Interviewer: The target is a Clp ATPase C-terminal domain-containing protein.

Target sequence: MTLKLERIRQRFLHNHRAGLTFSPAVVEAIAARSTDSDSGARSIDHILAGTLMPELAAYVLDRMAANDPVEHLDVDLGTGGNFIYRSPSADESALAV

Starting binder: MSKSKKLKKRLEMIKIIAIYFLAAIVILHGGDDDDLSEILDEVDKVVPKFETAENEKDIKKFVKKAKKLIIKAVNKIAKK

Here is the predicted structure of the unmutated complex.
């Protein structure tokens, strides 16, 4: 499971020139959802492609539409089990040391 | 100077990113070359409409369509 997230992280860096971080809570939530399915290992791929990847895409595309491209994107888990996406603007990135 | 050229560069980058996410979604679901080709064909239908982006509004329209294509790809592959 973490190998697939690492591949997503590496491709995100390579293709978008941006960092991507998944919290341990996100990793655990994806794993828990995949074990609730009888489909086995493909359940992880379904969660990534059905939920995580579309939400990442929407976030990144919205930032590019606002001419404020993502430099770093942190993915965390909300209290409701939803994914939370945080990325500082270019100005906020300059302030974060 | 060339505000139009800056918009075209942004559109090209948005297109590359959209194609990346669509391809990643197909691969993660175990889709084959036919599934990928079908999704890329839908991108090719949308991209020419925005090759002459003139303002920020055109960029936002393209992003909106790209997001719809991503949702279509998710739904199509989830049926498998």
């Amino acid at each position: 499971m973490t190998l697939k997230l690492e591949r997503i992280r590496q491709r995100f860096l390579h293709n978008h020139r941006a960092g991507l971080t998944f919290s341990p809570a996100v990793v655990e939530a994806i794993a828990a959802r995949s074990t609730d399915s009888d489909s086995g290992a493909r359940s992880i791929d379904h969660i990534l492609a059905g939920t995580l990847m579309p939400e990442l895409a929407a976030y990144v595309l919205d930032r590019m539409a606002a001419n404020d491209p993502v430099e770093h994107l942190d993915v965390d888990l909300g209290t409701g089990g939803n994914f939370i996406y945080r990325s500082p603007s270019a100005d906020e990135s300059a302030l974060a040391v | 100077m060339s505000k139009s050229k800056k918009l075209k560069k942004r559109l090209e980058m948005i297109k590359i990113i959209a194609i990346y996410f669509l391809a990643a979604i197909v691969i993660l679901h175990g889709g084959d070359d036919d599934d990928l080709s079908e999704i890329l064909d839908e991108v090719d239908k949308v991209v020419p409409k925005f090759e002459t982006a003139e303002n920020e509004k055109d960029i936002k329209k393209f992003v909106k369509k790209a997001k719809k294509l991503i949702i279509k790809a998710v739904n199509k592959i989830a049926k498998k």

All structures and outcomes here are computed predictions, and none rests on a binding measurement.

What happens when the binder takes M13K, Y20A and L28I together?

Designer: Predicted binding is improved, and this mutant becomes the working design. All three sit in helix 1. I28 keeps leucine's contacts with target L48, A49 and M53 and also reaches I8 and D45. A20 stays against target N15 but gives up R11, while K13 only grazes target M64, where methionine packed. The broader packing at 28 may be responsible, but no substitution is isolated.

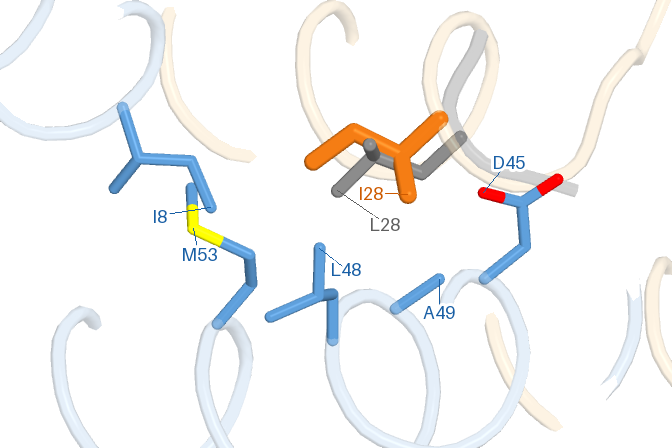
L28I, with the old side chain gray, the new one orange, and target I8, D45, L48, A49 and M53 blue. Here and below, any dashes link polar atoms that lie close in one sampled model; some don't hold up in repeat predictions, and the text doesn't count them.

Interviewer: What about R10H, earlier in that helix?

Designer: Predicted binding is essentially unchanged, so R10 stays. Arginine hydrogen-bonds to the backbone of target M64 and A65 and lies against N67. Histidine keeps the M64 bond and packs there, which apparently serves about as well.

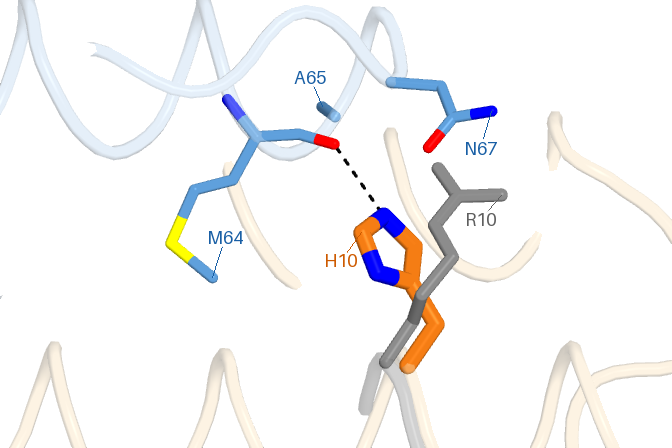
R10H beside target M64, A65 and N67.

Interviewer: And I27E, also in helix 1?

Designer: This mutant is predicted to bind better, and E27 is carried forward. Isoleucine hardly reaches target R11, whereas glutamate forms a salt bridge with it. The gain likely comes from giving that positive charge a partner in place of an underused hydrophobic group.

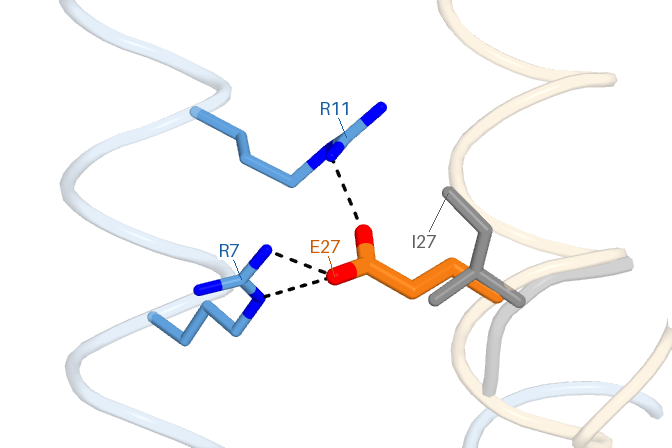
I27E with target R7 and R11.

Interviewer: How do A20Q, F21W and I59P fare?

Designer: The predicted effect is negative, and none is kept. Q20 meets target N15 as alanine did. W21 adds a hydrogen bond to target H16 but loses phenylalanine's contact with V60. P59 rests more fully on target A65, though proline can distort a helix, here helix 3. Either that or the larger ring could be at fault.

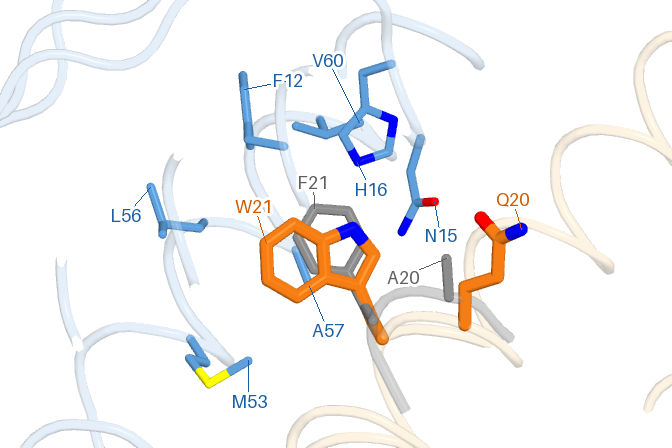
F21W and A20Q amid target F12, N15, H16, M53 and V60.

Interviewer: What do I17A and A24E do?

Designer: By the model, the mutant is more likely to bind, so it becomes the working design. In mid-helix 1, A17 retains target M64 but lets go of H16 and L61, and binder A18 now meets L61. E24 keeps alanine's contact with target R11 and adds M53. An acid near that arginine plausibly helps, although the two effects cannot be separated.

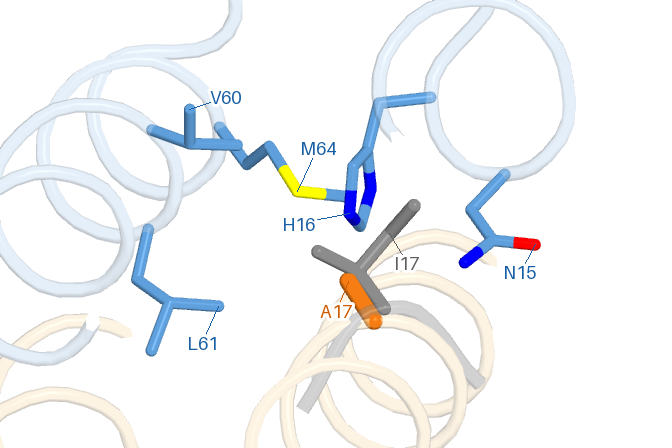
I17A with target N15, H16, V60, L61 and M64.

Interviewer: Suppose the binder takes R10S?

Designer: The predicted effect is neutral, and the working design stands. Arginine at this stage hydrogen-bonds to target N67, while serine makes no lasting contact. That bond seems dispensable.

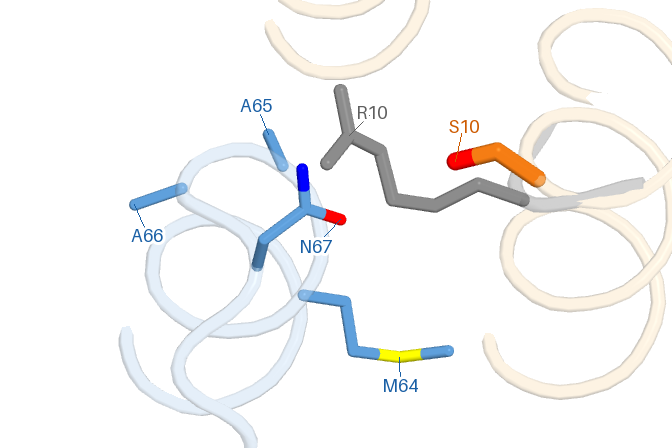
R10S near target M64, A65, A66 and N67.

Interviewer: What does F21I do alone?

Designer: Predicted binding is reduced, so F21 remains. Its ring touches target F12, H16, M53, L56, A57 and V60, of which isoleucine reaches only H16 and A57. A smaller, branched side chain probably cannot fill this largely hydrophobic site.

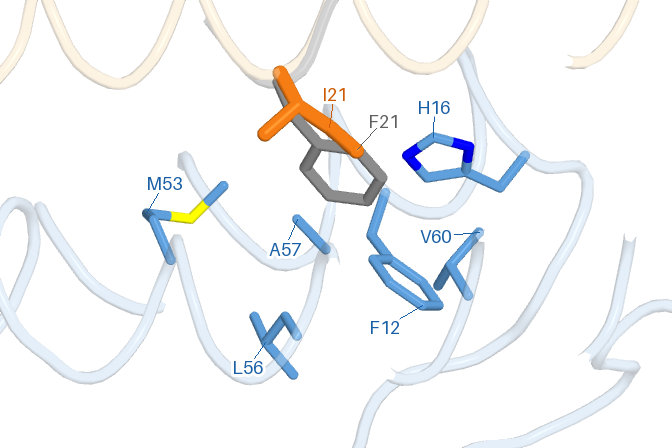
F21I among target F12, H16, M53, L56, A57 and V60.

Interviewer: And E24W?

Designer: That mutant is predicted to bind worse and is set aside. Tryptophan keeps target R11 and M53 and adds I8 and F12, but binder I28 loses target I8, I25 loses target P54, and E27 loses a salt bridge to target R7. The bulk may disturb its neighbours, and removing the negative charge near R11 may also cost something.

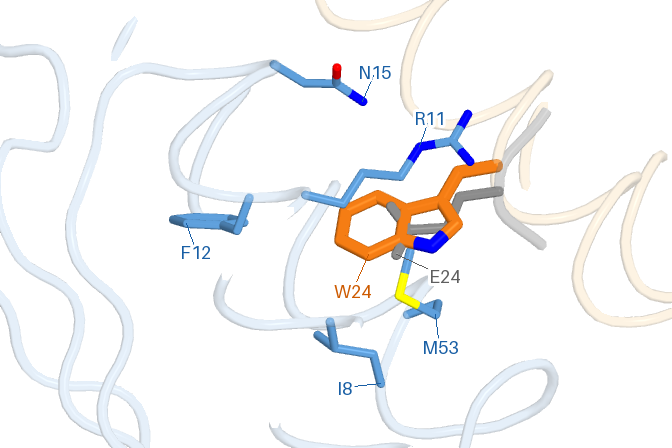
E24W with target I8, R11, F12, N15 and M53.

Interviewer: How does R10K compare?

Designer: It is about as likely to bind, by the model, and is not adopted. Lysine preserves the hydrogen bond to target N67 and adds one to the A65 backbone, while binder V63 slips off A65. Position 10 appears tolerant.

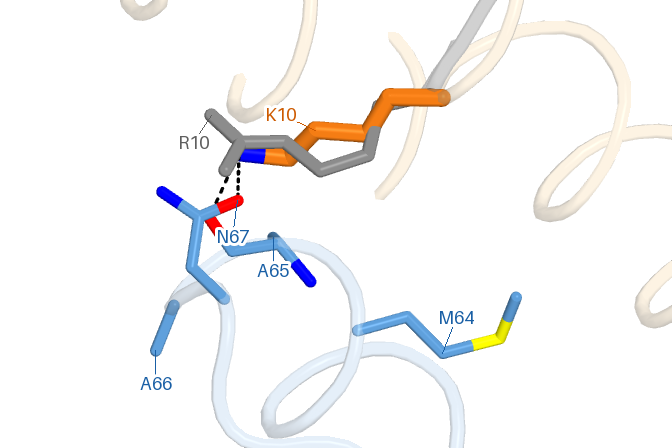
R10K alongside target M64, A65, A66 and N67.

Interviewer: What about I70V, in helix 3?

Designer: Predicted binding holds level, so I70 stays. Both side chains rest on target P54, and binder V74 now joins in there. Isoleucine's extra carbon seems to matter little.

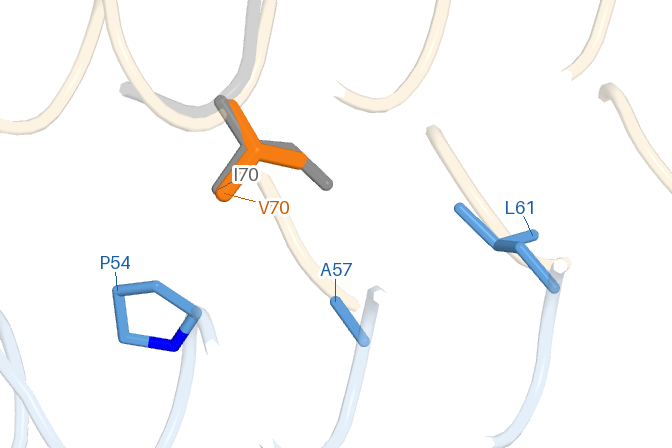
I70V with target P54, A57 and L61.

Interviewer: What comes of pairing F21N with K67D?

Designer: The model makes this mutant less likely to bind, and both are dropped. N21 hydrogen-bonds to target H16 and touches A57, but forfeits the ring's other packing. In helix 3, D67 replaces lysine's salt bridge to target D62 with a like charge close by. Both changes look unfavorable, though their shares are unknown.

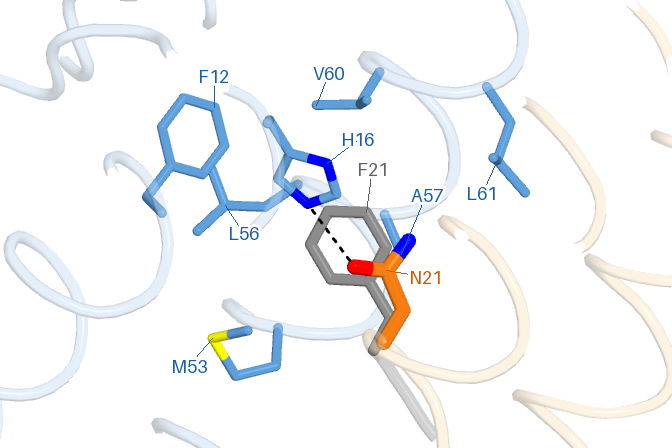
F21N facing target F12, H16, M53, L56, A57 and V60.

Interviewer: And E24K, I25F and E56L together?

Designer: Predicted binding is greatly reduced, leaving the working design as it was. K24 puts a positive charge beside target R11 and loses M53. F25 trades target M53 and P54 for A49, and binder F21 comes away from target F12 and M53. Binder position 56, in helix 3, goes from brushing target A65 to no stable contact. Repulsion and disrupted packing around M53 are plausible causes.

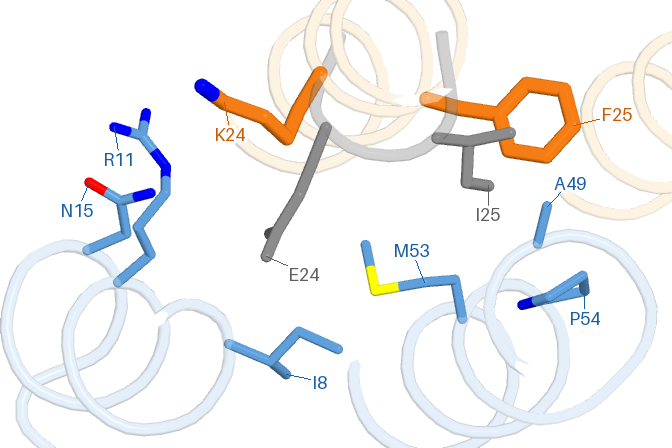
E24K and I25F with target R11, A49, M53 and P54.

Interviewer: How about E24Y with I28H?

Designer: The predicted effect is negative, so neither is retained. Y24 adds target I8 and A49 to glutamate's contacts, but H28 loses isoleucine's packing on I8 and M53 and only skims D45 and A49. Binder E27 also loses its salt bridges to target R7 and R11. The new ring apparently cannot make up for those losses.

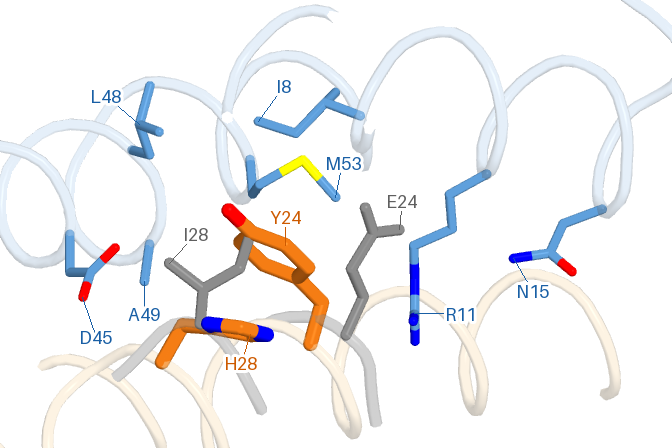
E24Y and I28H near target I8, R11, D45, A49 and M53.

Interviewer: What follows from A17S and H29N?

Designer: Predicted binding is about the same, and neither is taken up. S17 still contacts target M64 and adds a hydrogen bond to H16. N29, late in helix 1, sits on target A49 as histidine did. A new hydrogen bond may only repay the cost of shedding water.

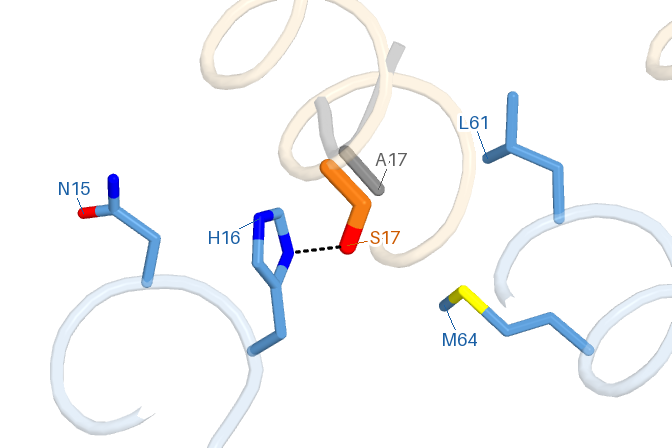
A17S with target N15, H16, L61 and M64.

Interviewer: What if A20Q comes with F21L?

Designer: Predicted binding is reduced, so A20 and F21 stay. Glutamine again meets target N15, as alanine does. Leucine holds on to target H16, A57 and V60 and picks up L61, but loses F12, M53 and L56. The resemblance to F21I points to the missing ring, though A20Q may contribute.

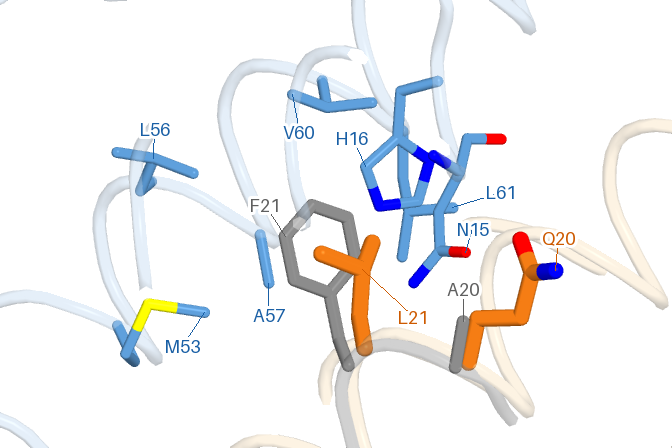
F21L and A20Q with target N15, H16, M53, L56, A57, V60 and L61.

Interviewer: And H29G?

Designer: The mutant is predicted to bind better and becomes the working design. Glycine gives up most of histidine's contact with target A49, while binder I28 gains target L48 and V74 gains target P54. The binder's A20, F21 and E27 lose target N15, F12 and R7, respectively. Removing the side chain may let the helix end settle differently, but the contacts do not clearly explain the gain.

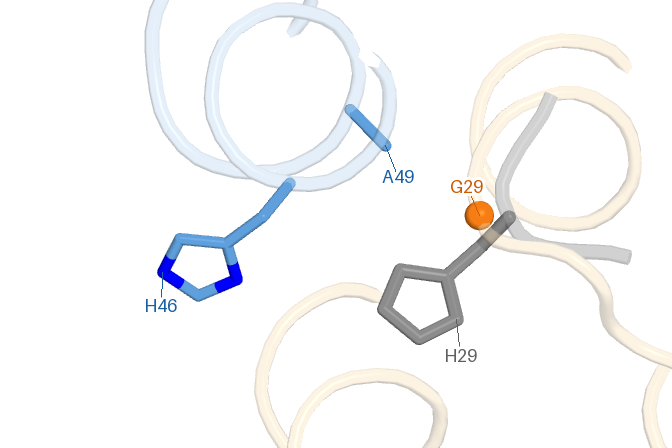
H29G next to target H46 and A49.

Interviewer: Which design comes out best overall?

Designer: That last mutant, which carries M13K, I17A, Y20A, A24E, I27E, L28I and H29G. It is predicted to bind far better than the starting binder, and its interface is modelled with confidence.

Final binder: MSKSKKLKKRLEKIKIAAIAFLAEIVEIGGGDDDDLSEILDEVDKVVPKFETAENEKDIKKFVKKAKKLIIKAVNKIAKK

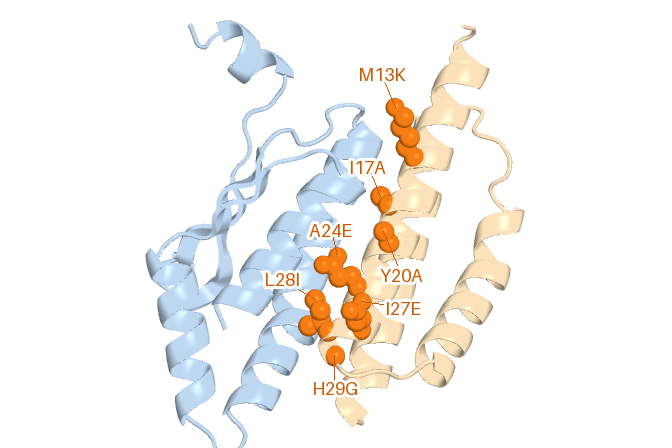
The whole final complex, with the target pale blue, the binder pale orange, and side chains that differ from the start as orange spheres.

Interviewer: So what does this target want from a binder?

Designer: The predictions favor a hydrophobic face on helix 1, centred on phenylalanine at 21 against target H16, M53, L56, A57 and V60. Isoleucines at 25 and 28 extend it over target I8, L48, A49, M53 and P54. Beside target R11 they favor negative charge, clearly at binder 27 and probably at 24. Small side chains suffice at 17 and 20, glycine is preferred at 29, and position 10 accepts several polar residues. Helix 3 supplies aliphatic packing from I59, V63, I70 and V74, and a lysine at 67 to pair with target D62.

Every mutant that replaces binder F21 is predicted to bind worse, as is the one with tryptophan at 24. Lysine or tyrosine at 24, phenylalanine at 25, histidine at 28, proline at 59 and aspartate at 67 also look best avoided, although each appears only alongside other substitutions.